Nanobody variants against a SUF system NifU family Fe-S cluster assembly protein

Target, from the Parcubacteria group: MSLYQDLILDHYRNPRNQGTLKNATHSADAANLSCGDKLHIDIIVKNDIIEEVKFSGSGCAISQSSASLLTEHIRKHTVKQALSLEPKDILDLILVTLSPARLKCGLLSLETVKKALNQEK

Starting nanobody (VHH): ELQLVESGGGLVQAGGSLTVSCAASGRLSSIRMMGWSRQAPGKERELVAVILKDGTETYADTVKGRFTISRDNAKNTLYLQMNSLKPEDTAMYYCAAVKDSRTGDTYWGQGTQVTVSG

Folding the sequences together gives this model.
């Protein structure tokens, strides 16, 4: 049994920050077309700080738990800090070496967050 | 090879506090992730709290705001401070560590029993 599996299962079954934000300052959608994963992210930024973030969508346990972990990680951090995240940082957060196909699932959350932060409403 | 030994469990009344500890046989600074899971009789094991090498913490919703994970790299010890304990917190608490995040291979302690009465 694995502590990593406990973490992923916890965030998959009990996602943090799941939902939508009516007054989002930044929003984006992204999808992994090869597996059908879809992610939507709403963010409220105030004074360069990510004050609130919500995600919604559908996908595998990896994509959903990655979104839950990432949104928990970036909340109350600066926009610059979130934009500086790289794929290796997300892989360290979700703690698994993934096949090329599963890697796309794990990185969908980062792609969507960066897309949202670069698209001011 | 990495050995983890929990201590500090016991019987406590509801509303009380308890700290459980986990002594590691190796340096904590080289460990990617450490944490606590728990298992109550007849239930599956569930996450309690995790702390990453960079200090990032995540908590199960059922304990958030009441429990605090921390580590002391100098003493090679992981802690779980449990406040506002409820009967539902009764479980065997297991310390765990992942040295190589790529495989997710986990070293587990033997567990320490926490029993919350009342």
């Amino acid at each position: 049994m694995s502590l990593y599996q406990d973490l992923i299962l916890d965030h998959y079954r009990n996602p943090r920050n799941q939902g939508t934000l009516k007054n989002a300052t930044h929003s984006a959608d992204a999808a992994n077309l090869s597996c059908g994963d879809k992610l939507h992210i709403d963010i409220i930024v105030k004074n360069d700080i990510i004050e609130e973030v919500k995600f919604s969508g559908s996908g595998c346990a990896i994509s959903q738990s990655s979104a839950s972990l990432l949104t928990e990680h970036i909340r109350k951090h600066t926009v610059k800090q979130a934009l500086s995240l790289e794929p290796k940082d997300i892989l360290d957060l979700i703690l698994v070496t993934l096949s090329p196909a599963r890697l796309k699932c794990g990185l969908l959350s980062l792609e969507t967050v960066k897309k949202a932060l670069n698209q001011e409403k | 090879e990495l050995q983890l030994v929990e201590s500090g469990g016991g019987l406590v009344q509801a509303g009380g506090s308890l700290t459980v500890s986990c002594a590691a046989s190796g340096r904590l600074s080289s460990i990617r992730m450490m944490g606590w899971s728990r298992q109550a009789p007849g239930k599956e094991r569930e996450l309690v709290a995790v702390i990453l090498k960079d200090g990032t913490e995540t908590y199960a919703d059922t304990v958030k705001g009441r429990f605090t994970i921390s580590r002391d790299n100098a003493k090679n010890t992981l802690y779980l401070q449990m406040n506002s304990l409820k009967p539902e917190d009764t479980a065997m608490y297991y310390c765990a560590a992942v040295k190589d995040s790529r495989t997710g291979d986990t070293y587990w302690g033997q567990g320490t029993q926490v029993t919350v009465s009342g």

The site comprised the target's N-terminal stretch, including helical L3, Y4 and L7, and residues around E72 and L93. Binder M33, V50, A96, T106 and W108 surrounded target L3, while binder L52 lay against target L93. Binder framework residues E44, R45, D61 and K64 formed salt bridges with target R13, D6, R16 and E72, respectively.

All structures and binding outcomes were computed, and none was tested experimentally. Numbering is sequential along each chain rather than by an antibody scheme. Every edit was to the binder, and each variant was built on the best design so far.

(1) The affinity of the G35->E, S101->N variant was estimated to be far lower than that of the starting design. Binder G35 in CDR1 had grazed target L3, and S101 in CDR3 had grazed target L95 and V96. The variant could not be placed reliably, so its contacts were unknown. A larger, charged residue may have fitted poorly beside the hydrophobic L3, although neither edit was isolated.

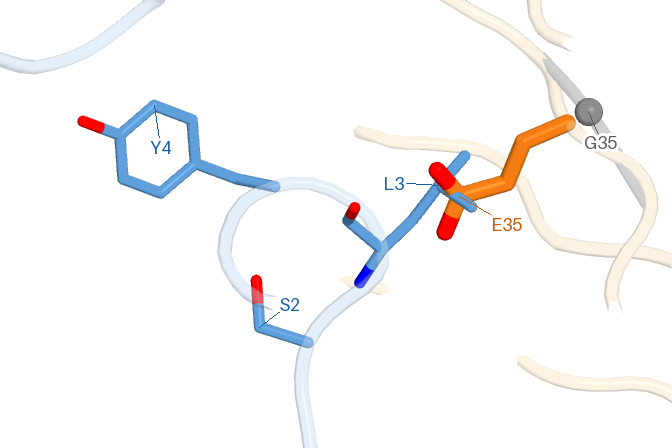
G35->E laid onto the earlier design's pose near target S2, L3 and Y4, with the old residue gray, the new side chain orange and target residues blue. These views use one predicted model apiece and draw its polar contacts as dashes; a bond that most other predictions lack is treated as absent in the text.

(2) For A96->W with R102->L, the prediction was sharply weaker binding. In CDR3, A96 had rested against target L3, and R102 had only brushed target T97. No dependable pose emerged for the variant. Tryptophan plausibly needed more room than the alanine's site offered, but a contribution from R102->L could not be excluded.

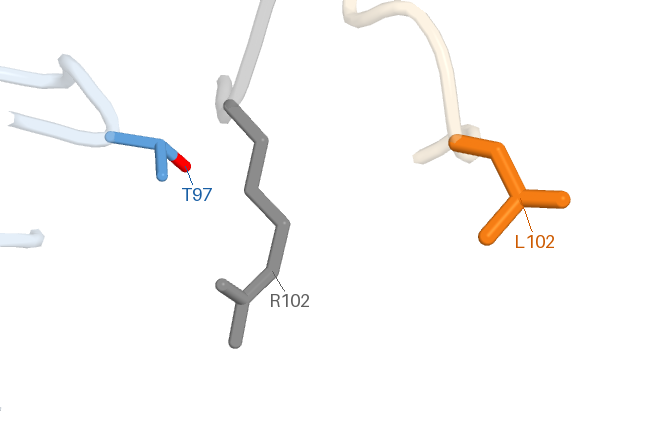
R102->L laid onto the earlier design's pose near target T97.

(3) The predicted effect of S101->V with G104->H was to reduce binding. Both CDR3 residues had been at the margin of the interface. Binder V101 now leaned on target L95 and made a backbone hydrogen bond to target T97, while binder H104 hydrogen-bonded to the backbone of both. Binder W108 lost its packing on target M1, so the new contacts may have come at the expense of the fit nearby.

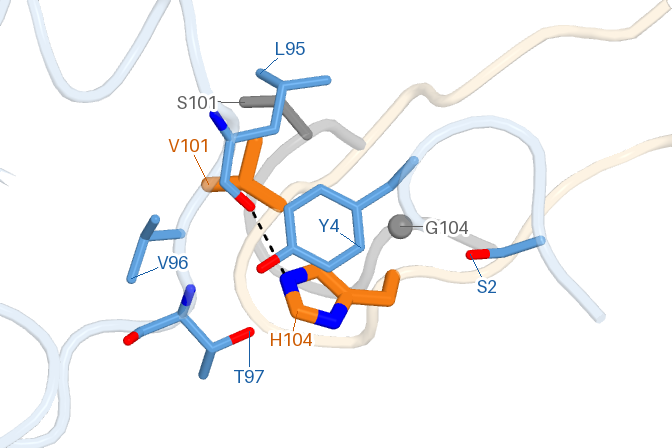
G104->H and S101->V with target S2, Y4, L95, V96 and T97.

(4) The R32->A variant showed essentially unchanged predicted binding. Shortening this CDR1 side chain removed its packing and salt bridge with target D92, and binder W108 lost contact with target M1. The salt bridge apparently contributed little, as is common when water competes for charged groups.

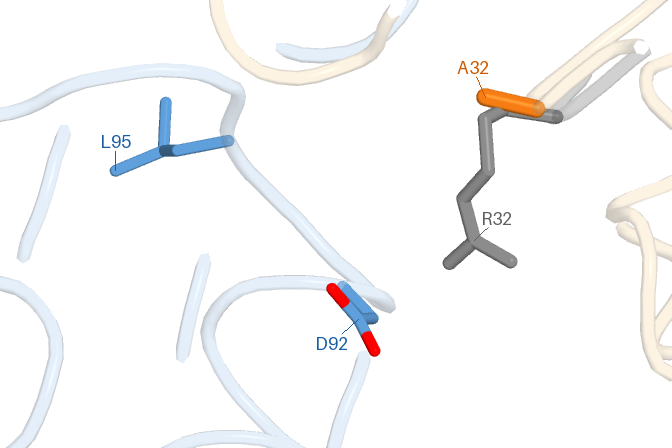
R32->A with target D92 and L95.

(5) With S101->P and R102->Y, the modelled complex stayed about as stable as before. Binder P101 remained peripheral, whereas Y102 settled against target T97 and L98, where arginine had only skimmed T97. Some hydrophobic contacts appeared elsewhere, but binder T106 stopped packing on target L3. The added contact brought no net benefit, and the starting design was kept.

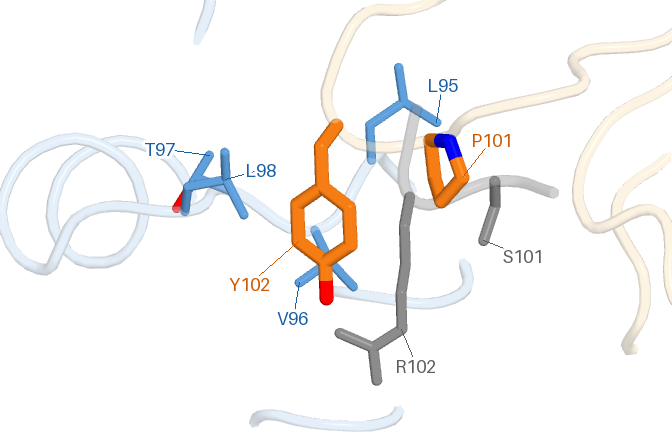
R102->Y and S101->P with target L95, V96, T97 and L98.

(6) The affinity of the L52->F variant was estimated to be higher than that of the starting design. Leucine at this CDR2 position had packed on target L93, and phenylalanine reached target L7 as well. Binder M33 also gained target L7, and binder V98 gained target L3 and Y4. The larger ring probably joined these hydrophobic surfaces more completely, outweighing the loss of binder D61's salt bridge and binder W108's contact with target M1. The edit was carried forward.

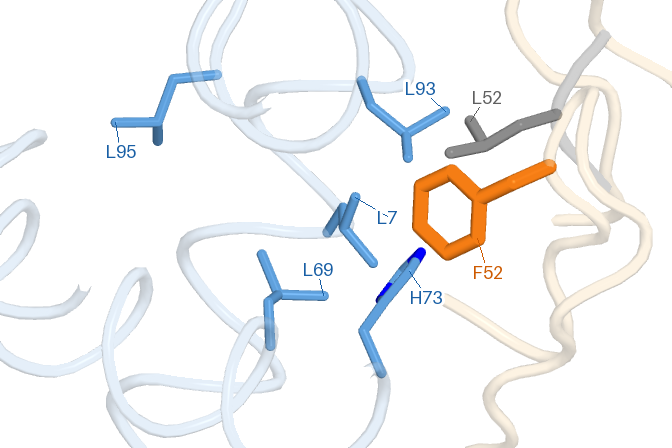
L52->F with target L7, L69, H73, L93 and L95.

(7) For D54->G with T56->I, predicted binding was level with the best design so far. In CDR2, G54 gave up a marginal contact with target H73, while I56 kept threonine's contact with H73 and added target L93. Binder D61 recovered its salt bridge, but the packing recently gained by binder M33 and V98 disappeared. Gains and losses may have cancelled, and neither edit was kept.

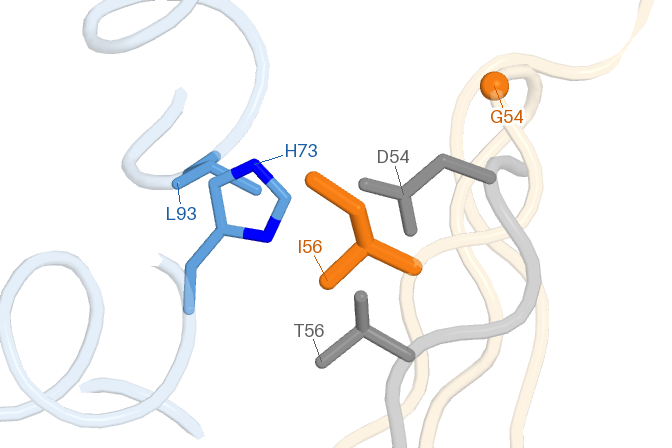
T56->I and D54->G with target H73 and L93.

(8) M33->I with T103->S did essentially nothing to predicted binding. Binder I33 in CDR1 held on to target L3 and Y4 but, unlike methionine, did not reach target L7. Binder position 103 had no steady contact before or after. A shorter hydrophobic residue seemed sufficient at 33, perhaps because binder F52 still covered L7.

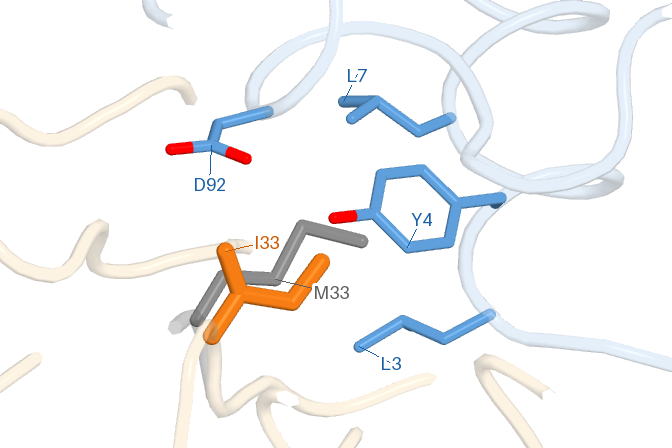
M33->I with target L3, Y4, L7 and D92.

(9) After T56->R, the predicted strength of the complex remained about the same. Arginine lay against target H73, as threonine had, and added a hydrogen bond to its backbone, while binder V98 lost target L3. The new bond may have only repaid that loss and the cost of ordering a flexible side chain.

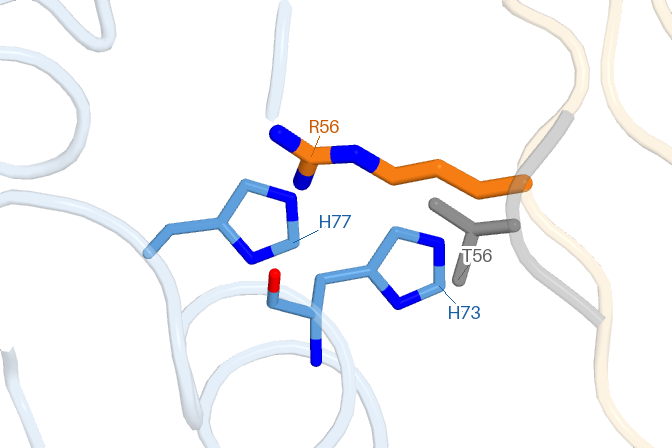
T56->R with target H73 and H77.

(10) The affinity of the F52->N, T58->H variant was estimated to be lower than that of the best design so far. Binder N52 made no steady contact where phenylalanine had spanned target L7 and L93. Also in CDR2, H58 kept threonine's hydrogen bond to target E72, lost that to target H11, and packed against target L7 and L69. Removing a ring from between leucines was a likely cost, though the edits were not separated.

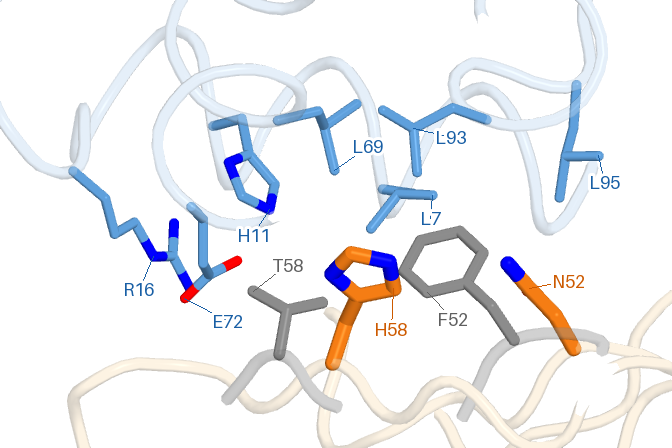
T58->H and F52->N with target L7, H11, R16, L69, E72, L93 and L95.

(11) For K53->M with V98->F, the prediction was weaker binding. Binder position 53 in CDR2 had no steady contact in either form. In CDR3, F98 retained valine's contacts with target L3 and Y4 and added target L95. The contacts did not explain the decline.

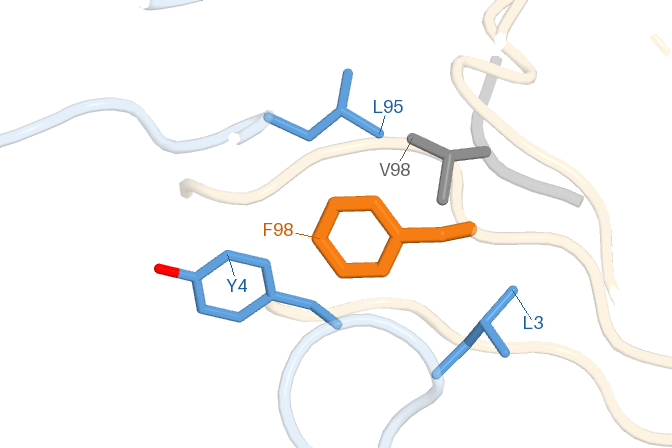
V98->F with target L3, Y4 and L95.

(12) T103->S alone had essentially no effect on predicted binding. Serine brushed target V96, where threonine had made no lasting contact. Binder D61 regained its salt bridge to target R16, while binder D100 came near the like-charged target D92. Losing a methyl group at this edge of CDR3 appeared to matter little.

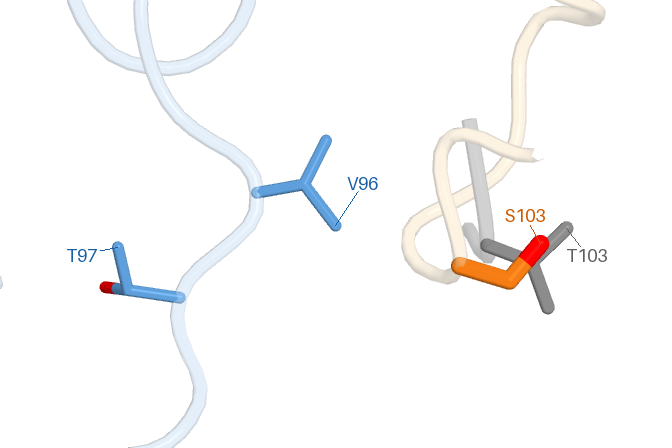
T103->S with target V96 and T97.

(13) The Y59->R variant showed about the same predicted binding as the best design so far. This CDR2 position hydrogen-bonded to target R16 through its own backbone both before and after, which probably explained its tolerance of a very different side chain.

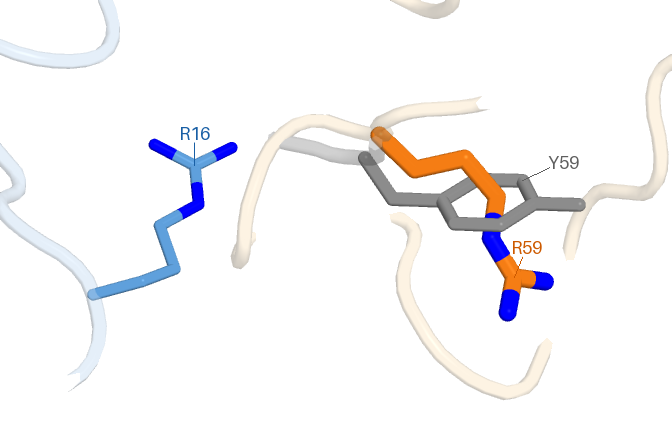
Y59->R with target R16.

(14) With V50->F and T106->Y, the modelled complex weakened greatly. In CDR2, F50 kept valine's contact with target L3 and added target L7. In CDR3, Y106 lay on target M1 and S2 but lost threonine's packing on L3 and its hydrogen bond to that residue's backbone. Binder M33 and V98 also lost target Y4. Either ring, or both, may have disturbed the close fit around the target's N-terminus.

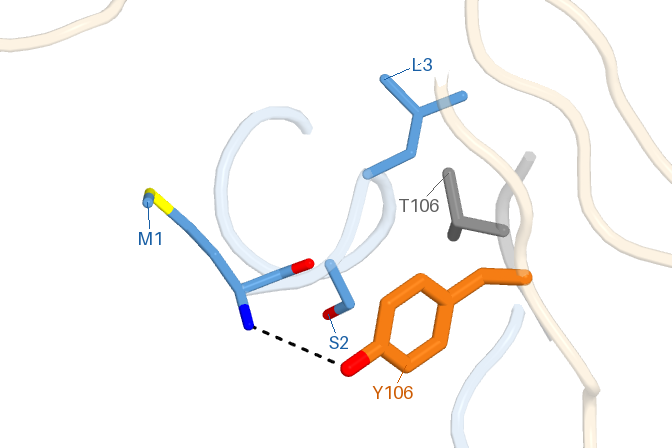
T106->Y with target M1, S2 and L3.

(15) The affinity of the F52->V, G104->S variant was estimated to be far below that of the best design so far. Binder V52 no longer reached target L7 and only grazed target D92 and L93, and binder V98 lost target Y4. Binder S104 gained a hydrogen bond to target T97. Valine was probably too short to span the leucines, although replacing the flexible glycine may also have hurt.

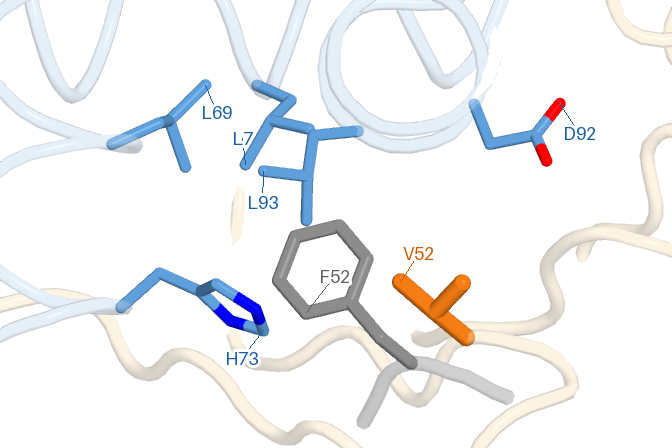
F52->V with target L7, L69, H73, D92 and L93.

(16) For L28->I with T56->F, the prediction was stronger binding. Binder position 28 in CDR1 had no steady contact in either form, while F56 extended threonine's packing on target H73 to target E72 and L93. Binder D61 regained its salt bridge and the backbone of binder G104 hydrogen-bonded to target S2, although binder T106 and W108 stopped packing on S2. The ring's broader coverage was a plausible cause, but an indirect effect of I28 remained possible. Both edits were carried forward.

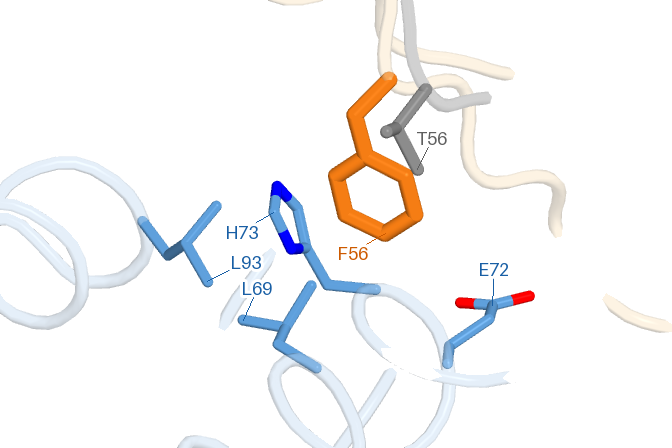
T56->F with target L69, E72, H73 and L93.

(17) The predicted effect of F52->P with T103->E was to reduce binding severely. Binder P52 kept target L93 but lost target L7, and binder E103 lost a faint contact with target L95. Binder D54 also lost a hydrogen bond to target H73, and binder F56 parted from target E72. Proline may have reshaped CDR2 besides removing the ring, though the glutamate's share was unknown.

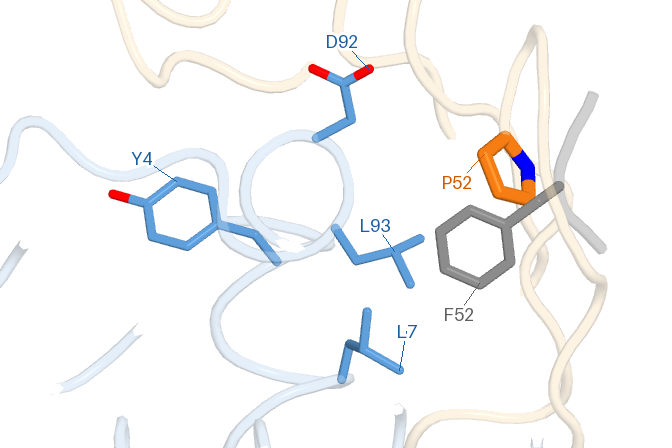
F52->P with target Y4, L7, D92 and L93.

(18) The G35->L variant showed greatly reduced predicted binding. Leucine pressed against target L3, which glycine had scarcely touched. However, binder V50 lost L3, and the hydrogen bonds from binder G104 to target S2 and from binder T106 to the L3 backbone disappeared. This single edit suggested that glycine left room for the target leucine, room that even a hydrophobic side chain could obstruct.

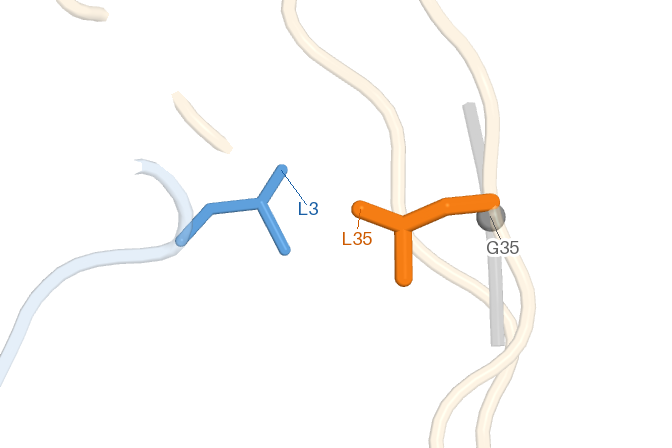
G35->L with target L3.

(19) With A96->V and S101->L, the complex was predicted to weaken greatly. Binder V96 still met target L3, and the previously marginal position 101 now rested on target D92 and L95. Binder M33 exchanged target L7 for L95, and binder G104 and T106 lost their hydrogen bonds to target S2 and L3. Crowding at binder position 96 would fit both this result and variant 2, although neither isolated it.

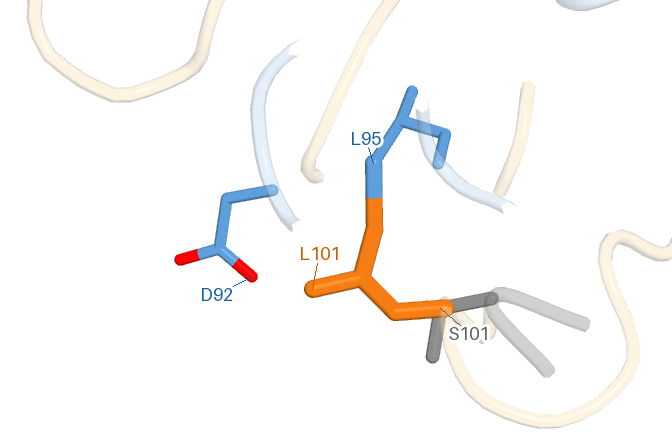
S101->L with target D92 and L95.

The best design overall was variant 16, carrying L28->I, L52->F and T56->F. It was predicted to bind far better than the starting design, and its interface was modelled with confidence.

Final sequence: ELQLVESGGGLVQAGGSLTVSCAASGRISSIRMMGWSRQAPGKERELVAVIFKDGFETYADTVKGRFTISRDNAKNTLYLQMNSLKPEDTAMYYCAAVKDSRTGDTYWGQGTQVTVSG

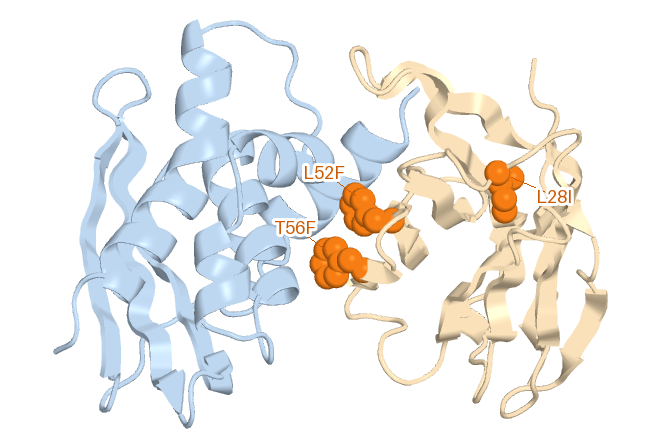
The final complex, with the target pale blue, the binder pale orange and the side chains that differ from the start as orange spheres.

Overall, the predictions favored a binder with aromatic residues in CDR2 and a close fit around target L3. Phenylalanine at binder position 52, spanning target L7 and L93, had the clearest support. Phenylalanine at 56, over target E72, H73 and L93, was favored in combination with I28. The framework salt bridges and binder T58's hydrogen bonds to target H11 and E72 were present in the final design, but those positions were never edited on their own.

Around target L3 and Y4, the predictions favored small binder residues at 35 and 96 (glycine and alanine), aliphatic side chains at 33, 50 and 98, and threonine at 106 to bond with the target backbone. Added bulk here was the main thing to avoid, as shown directly at 35 and suggested by paired edits at 50, 96, 98 and 106. Binder positions 32, 59 and 103 tolerated alanine, arginine and serine, respectively, and variants that extended CDR3 contact along target L95 to L98 brought no predicted gain.